Interviewer: A histidine on one strand of our target, an acetyltransferase, pairs its backbone with the CDR3 loop of a nanobody binder.

The target sequence is: MTTERDKMLAGQLYDASDAELKTARKQAREKIRNFNQEVVDTKRTELLKSWLGSTGENIYIEPHFACDYGTNIHVGENFYANFNCTMLDVCEIRIGKNAMLGPNVQLLTPLHPLDAEERIAGLEYGAPITIGDNVWIGGGAIILPGVKLGNNVVVGAGAVVTKSFGDNVVIAGNPARVIKRIDNEMGEI

The starting nanobody is: QVQLQESGGGLVQAGGSLRLSCTTSGFTLDELGVSWFRQAPGEEREFVGAIFVMTETTYYADSVKGRFTISRDNAKNTFYLQMNSLKTEDTAVYYCAALGRLPGVGAASRYWGQGTQVTVSS

Modelled complex:
Amino acid sequence: MTTERDKMLAGQLYDASDAELKTARKQAREKIRNFNQEVVDTKRTELLKSWLGSTGENIYIEPHFACDYGTNIHVGENFYANFNCTMLDVCEIRIGKNAMLGPNVQLLTPLHPLDAEERIAGLEYGAPITIGDNVWIGGGAIILPGVKLGNNVVVGAGAVVTKSFGDNVVIAGNPARVIKRIDNEMGEI
Amino acid sequence: QVQLQESGGGLVQAGGSLRLSCTTSGFTLDELGVSWFRQAPGEEREFVGAIFVMTETTYYADSVKGRFTISRDNAKNTFYLQMNSLKTEDTAVYYCAALGRLPGVGAASRYWGQGTQVTVSS
């Protein structure tokens, strides 16, 4: 039998009020509270390593961090996120090495049905977010469900990223568009 | 106008294979993903599997895992369901569905094909 968690991760219409999902979110809320009230940096990092789906060794997230589950978040080595970042991980969020998030960055994988009856019934969809290596996301940027960013991407502050972008670009605006190419002939050292 | 068309259904002996195709039109390449469902007579439509377009990550229902594979033709907005080691209980109408995102919002719509019959005989 396909569970509601299986449907959720697969981006299929699922019932967010399912008992297993509600329990998982409650457990995540407890971890979020413990993380956000912990003042010792190394203890916060230990909480992330025991909680997130996978992490690199040297990672750092400033409080107040928020997510749906935590367990569907995967970050690479040298990951950094500034204050008040939100990662809604109903689908997987995967981030490569050396990524830097400014404050108030939102990575949003949930989708709601356009159909009002499905939405009112508490039914949801999702799509994963994938971010490559060496990505810098400016403060206040929003990444929408299903977006893939390549390597060496810079996202301008306040940008709304509604589609995927390849390697070696600076993107900005709402909707985000390429405003500059980064020299990619040297970027693969 | 979003349109999906399945093909490749038919009659096959148990243990055999079929490949279904789903061709999408009216979408750009930035649609979120395609999923396969099936419906036997008198039963509810059942999830079979899905692929996300940009990550190519796949998911499968337990009943088909290891036997069915979803793939994509990069050139043509065509998605395949390769069905191996077919069983009589795989007999159903198979549907593809596409998930489309509205730009700039976190809302989505699902669009269905017309279905293709698969019959697995003993």

How do the two fit together?

Designer: These binders have not been made or tested, so every structure and outcome is a prediction. Numbering runs sequentially along each chain, not by an antibody scheme. That histidine is H112, and CDR3 also covers target L111, L114 and Y125. The binder's CDR2 and framework meet a target loop running from L9 to Q12.

Interviewer: Is M54E/G106L likely to make the binder stickier toward the target?

Designer: Yes, it is predicted to be far stickier, and becomes the best design so far. In CDR3, L106 keeps the glycine's backbone hydrogen bond to target H112 and adds nonpolar contact with L144 and P145. In CDR2, E54 rests against target S164, which methionine only grazes, while binder T55 gains contact with target P128 and T130. Fuller packing probably helps, but neither substitution can take the credit alone.

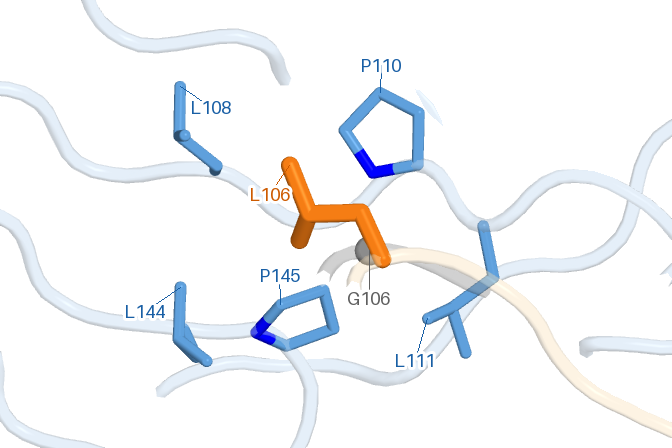
G106L near target L108, L144 and P145, with the old side chain gray, the new one orange and target residues blue. Throughout, dashed lines are the polar contacts of just the one model drawn; the text goes by what most predictions agree on, which may be fewer bonds.

Interviewer: With that pair carried forward, should I expect Y59Q to boost binding?

Designer: No, expect a steep decline. This CDR2 tyrosine lies against target L9 and A10 and hydrogen-bonds to the L9 backbone. Glutamine touches both residues but loses the bond, which suggests that a polar group helps here only when held in the proper position.

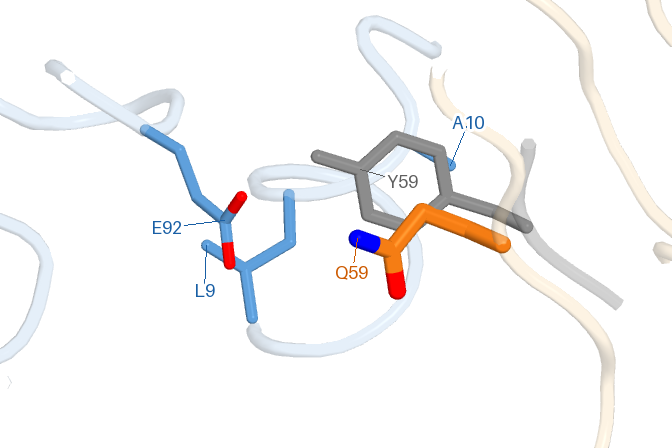
Y59Q beside target L9, A10 and E92.

Interviewer: Is the interaction likely to be reinforced by A107L?

Designer: Yes, it is reinforced in the prediction, so this is now the best design so far. Alanine at this CDR3 position touches target L114, whereas leucine reaches H112 as well. Elsewhere, binder R101 gains contact with target L144, while binder F47 leaves target A10 and binder T55 leaves target P128 and T130. The larger hydrophobic side chain seems to outweigh those losses.

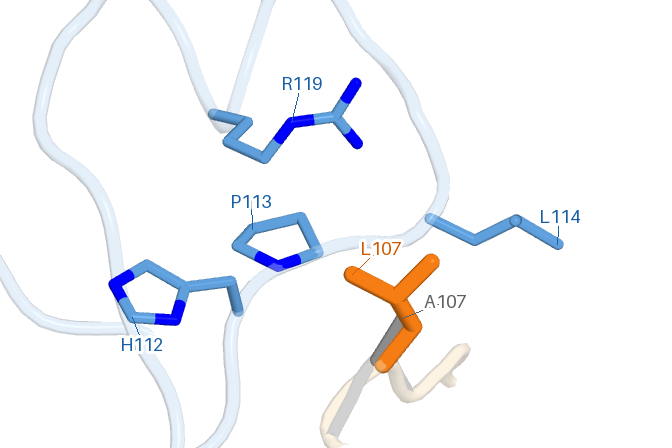
A107L with target H112, P113, L114 and R119.

Interviewer: Keeping L107, does the nanobody bind better with R101L?

Designer: No, predicted binding is far worse. From CDR3, R101 lies against target L111 and L144 and hydrogen-bonds to the backbones of P145 and T162. Leucine keeps only the L111 contact. Arginine offers both a greasy stem and a tip that donates hydrogen bonds, and a little new packing elsewhere apparently cannot replace that reach.

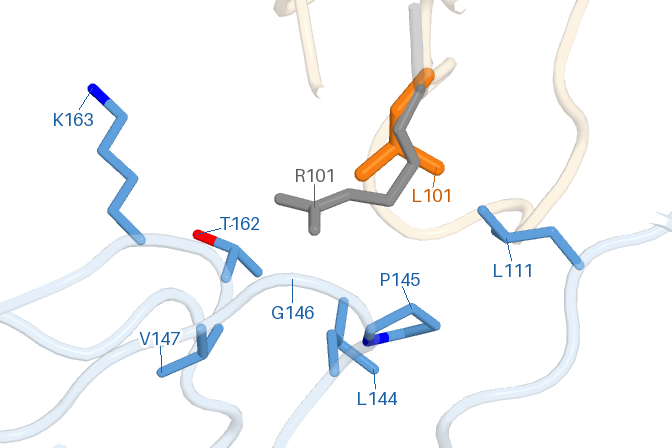
R101L among target L111, L144, P145 and T162.

Interviewer: Is A50Y/L106K likely to make the binder stickier?

Designer: No, it is expected to be much less sticky. A50 in CDR2 only brushes target A10 and Q12, while binder L106 bonds to the target H112 backbone and rests on P145. The variant has no reliable modelled pose, so its contacts are unknown. Tyrosine might crowd the loop, or lysine might put charge on a nonpolar patch, but the effects cannot be separated.

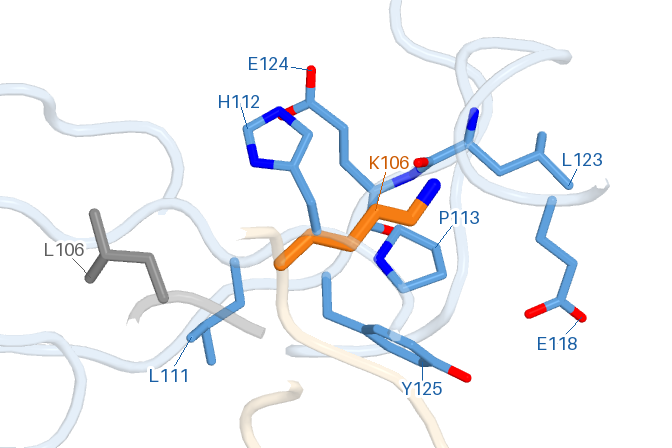
L106K overlaid on the earlier design's pose, near target L111, H112, E118 and Y125.

Interviewer: Should I expect a boost from A108S?

Designer: No, expect a large drop. This CDR3 alanine sits against target L111 and makes backbone hydrogen bonds with H112 and L114. Serine keeps all of that and adds a hydrogen bond to the H112 backbone, so the contacts do not explain the result. One possibility is that stripping water from the hydroxyl costs more than the new bond returns.

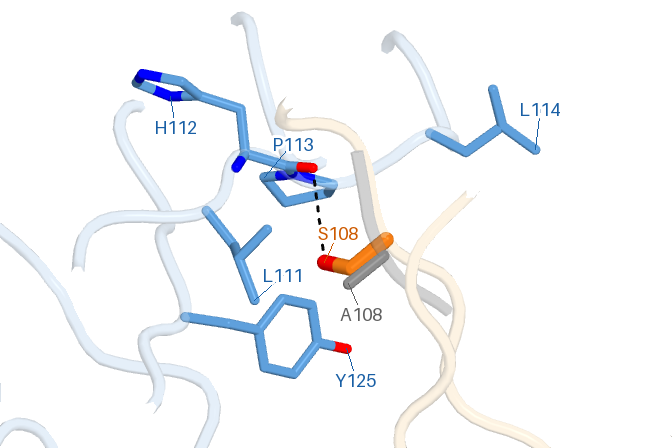
A108S beside target L111, H112, L114 and Y125.

Interviewer: Is Y59W likely to reinforce the interaction?

Designer: No, the prediction has it badly undermined. With tyrosine, the binder holds target L9 and A10, but with tryptophan it cannot be placed with confidence. Perhaps the larger ring system does not fit, or cannot aim its NH at the L9 backbone. Being aromatic appears insufficient.

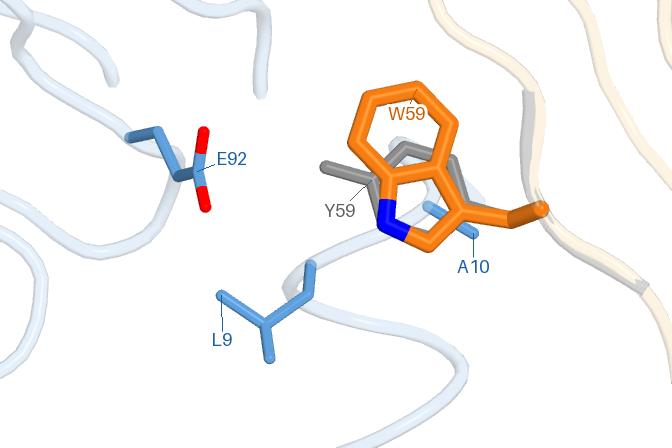
Y59W overlaid on the earlier design's pose, beside target L9, A10 and E92.

Interviewer: Does the nanobody bind better with F52G?

Designer: No, it is computed to bind far worse. F52 in CDR2 bridges two target loops, touching A10 and G11 in one and A127 and P128 in the other. Glycine makes no lasting contact, and binder E54 also loses a hydrogen bond to target S164. Removing the ring probably leaves a gap and loosens the surrounding CDR2.

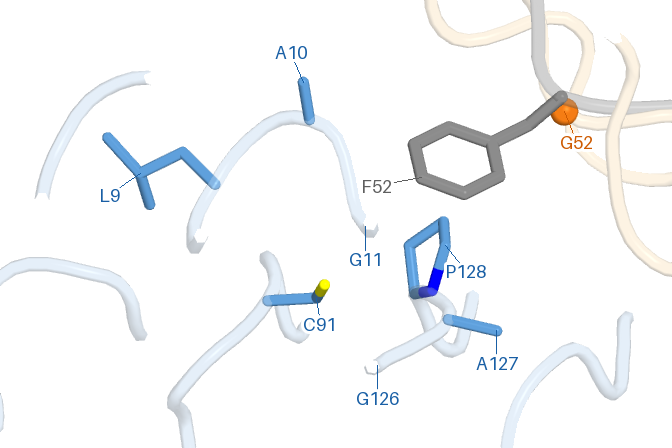
F52G with target A10, G11, A127 and P128.

Interviewer: Is F52T likely to make the binder stickier?

Designer: No, it is predicted to be far less sticky than the best design so far. No trustworthy pose emerges, so I cannot say what threonine touches. My inference is that a short, branched side chain, like no side chain at all, fails to span the two loops as phenylalanine does.

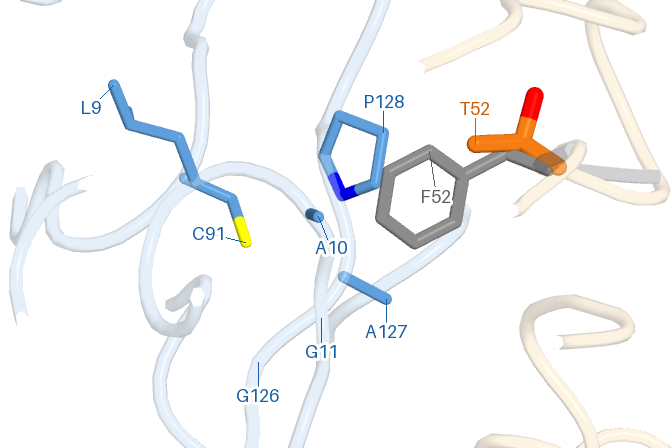
F52T overlaid on the earlier design's pose, with target A10, G11, A127 and P128.

Interviewer: Should I expect R110I to boost binding?

Designer: No, expect a decline. R110 in CDR3 lies on target Y125 and hydrogen-bonds to Q12. Isoleucine preserves the Y125 contact but has no polar group for the bond, a plausible cause. Packing also shifts elsewhere: binder F47 and T55 regain contacts, while binder L32 loses target A127 and binder F52 loses target G11.

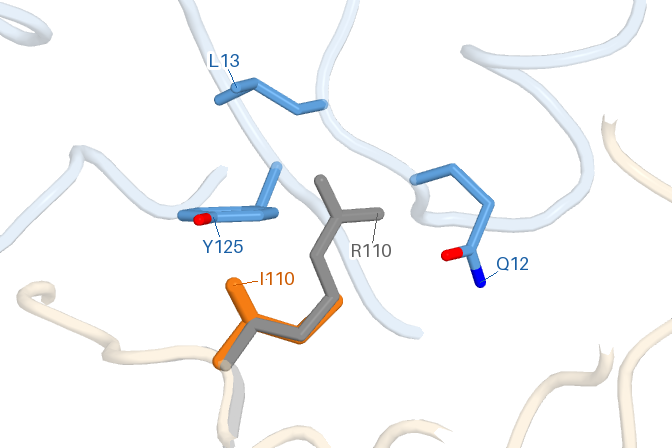
R110I near target Q12, L13 and Y125.

Interviewer: Is the interaction likely to be reinforced by V34M/R110E?

Designer: No, it is expected to be severely undermined, and the modelled pose is too uncertain to read. V34 in CDR1 has no consistent target contact, so methionine might disturb the nanobody's own packing. Glutamate reverses the charge at binder position 110 and cannot donate a hydrogen bond to target Q12. Either substitution, or both, could be responsible.

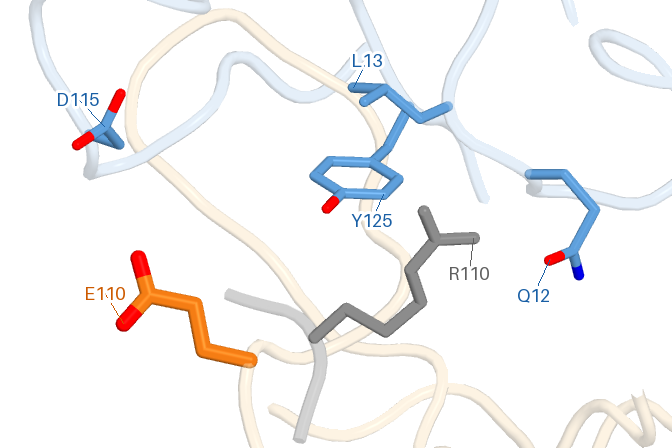
R110E overlaid on the earlier design's pose, near target Q12, L13, D115 and Y125.

Interviewer: Does the nanobody bind better with V105T?

Designer: Yes, predicted binding is better, making this the best design so far. Both valine and threonine at this CDR3 position only skim target L144, so direct contacts offer no explanation. Nearby, binder L106 gains contact with target L108, while binder R101 loses target L144. Threonine has valine's shape with a hydroxyl, and may suit a position left largely in water.

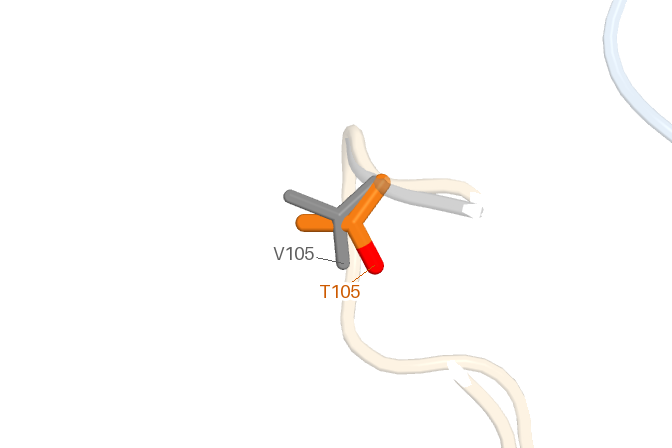
V105T, with no target residue close enough to be drawn.

Interviewer: With T105 retained, is Y59H likely to make the binder stickier?

Designer: No, predicted stickiness is about unchanged, and tyrosine stays. Histidine keeps both the contacts with target L9 and A10 and the hydrogen bond to the L9 backbone. Taken with glutamine and tryptophan, this suggests that the position suits a single ring carrying a well-placed hydrogen-bond donor.

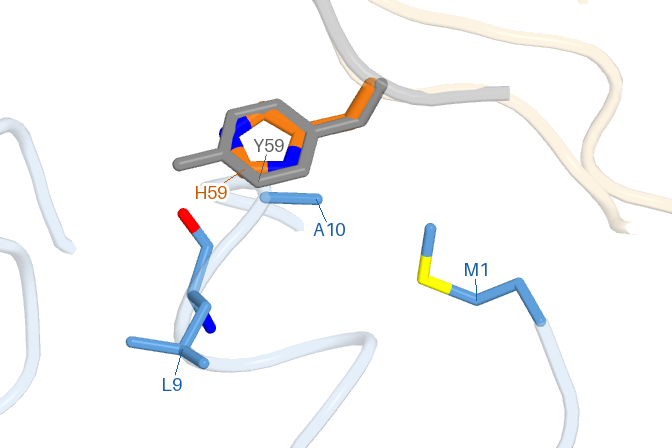
Y59H beside target M1, L9 and A10.

Interviewer: Should I expect L32G/S109K to boost binding?

Designer: No, expect a sharp decline. In CDR1, glycine gives up the leucine's contact with target A127. In CDR3, serine lightly brushes target L114 and Y125, whereas lysine settles against L114. Binder E31, R101 and L102 also gain contacts, with target K163, L144 and L114 respectively. Lost packing, a floppier CDR1 or charge beside a hydrophobic residue might outweigh those gains, but this design cannot tell us which.

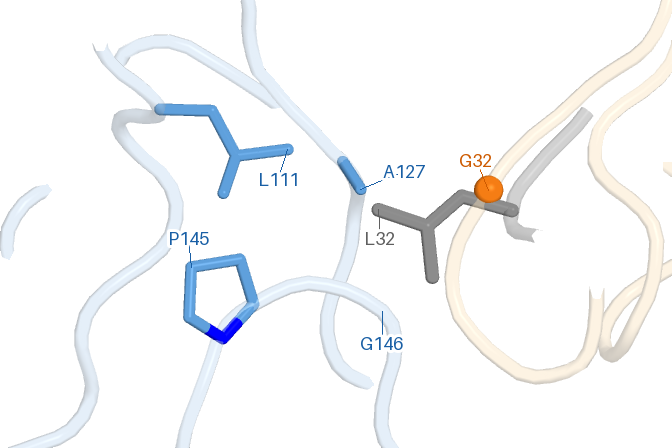
L32G near target L111, A127, P145 and G146.

Interviewer: Is S109Y likely to reinforce the interaction?

Designer: No, it is predicted to be greatly undermined. The small serine sits at the edge of target L114 and Y125, and with tyrosine there is no dependable pose. A bulky ring may displace the neighboring CDR3 backbone. That would fit the lysine result, although that design also changes binder L32.

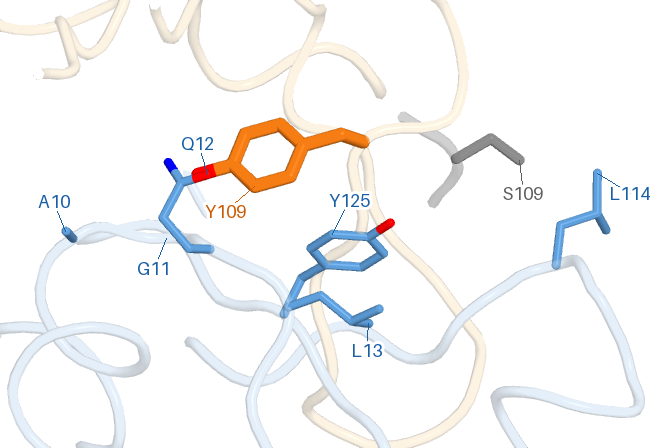
S109Y overlaid on the earlier design's pose, near target Q12, L114 and Y125.

Interviewer: Which design comes out best overall?

Designer: The one carrying M54E/V105T/G106L/A107L. It is predicted to bind far better than the start, and its interface is modelled with confidence.

Its sequence is: QVQLQESGGGLVQAGGSLRLSCTTSGFTLDELGVSWFRQAPGEEREFVGAIFVETETTYYADSVKGRFTISRDNAKNTFYLQMNSLKTEDTAVYYCAALGRLPGTLLASRYWGQGTQVTVSS

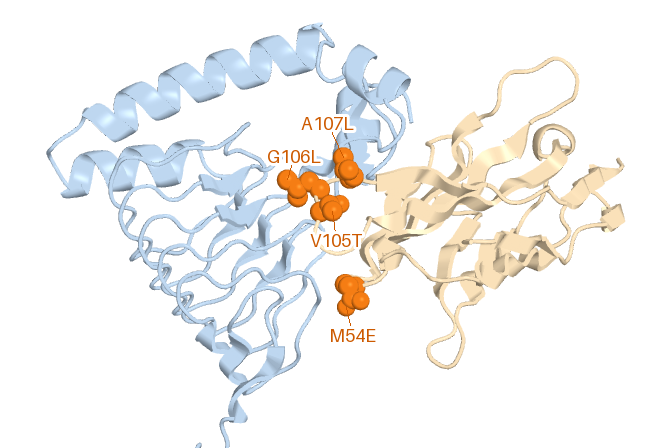
The whole final complex, with the target pale blue, the binder pale orange and side chains that differ from the start as orange spheres.

Interviewer: What does this target want from a binder?

Designer: The predictions favor a CDR3 whose backbone pairs with target H112 and L114, surrounded by nonpolar side chains: alanine at 108, leucine at 107 and leucine at 106, though the gain with L106 is seen only together with E54. They favor arginine at binder 101 to reach the target P145 and T162 backbones, and at binder 110 to join target Q12 and Y125. At the barely engaged binder position 105, threonine is preferred over valine.

In CDR2, they favor phenylalanine at 52 to bridge the two target loops, and tyrosine or histidine at 59 to bond with the target L9 backbone. They argue against shrinking binder F52, replacing either arginine with a purely hydrophobic residue, putting glutamine or tryptophan at 59, adding a hydroxyl at 108, or placing a bulky ring at 109.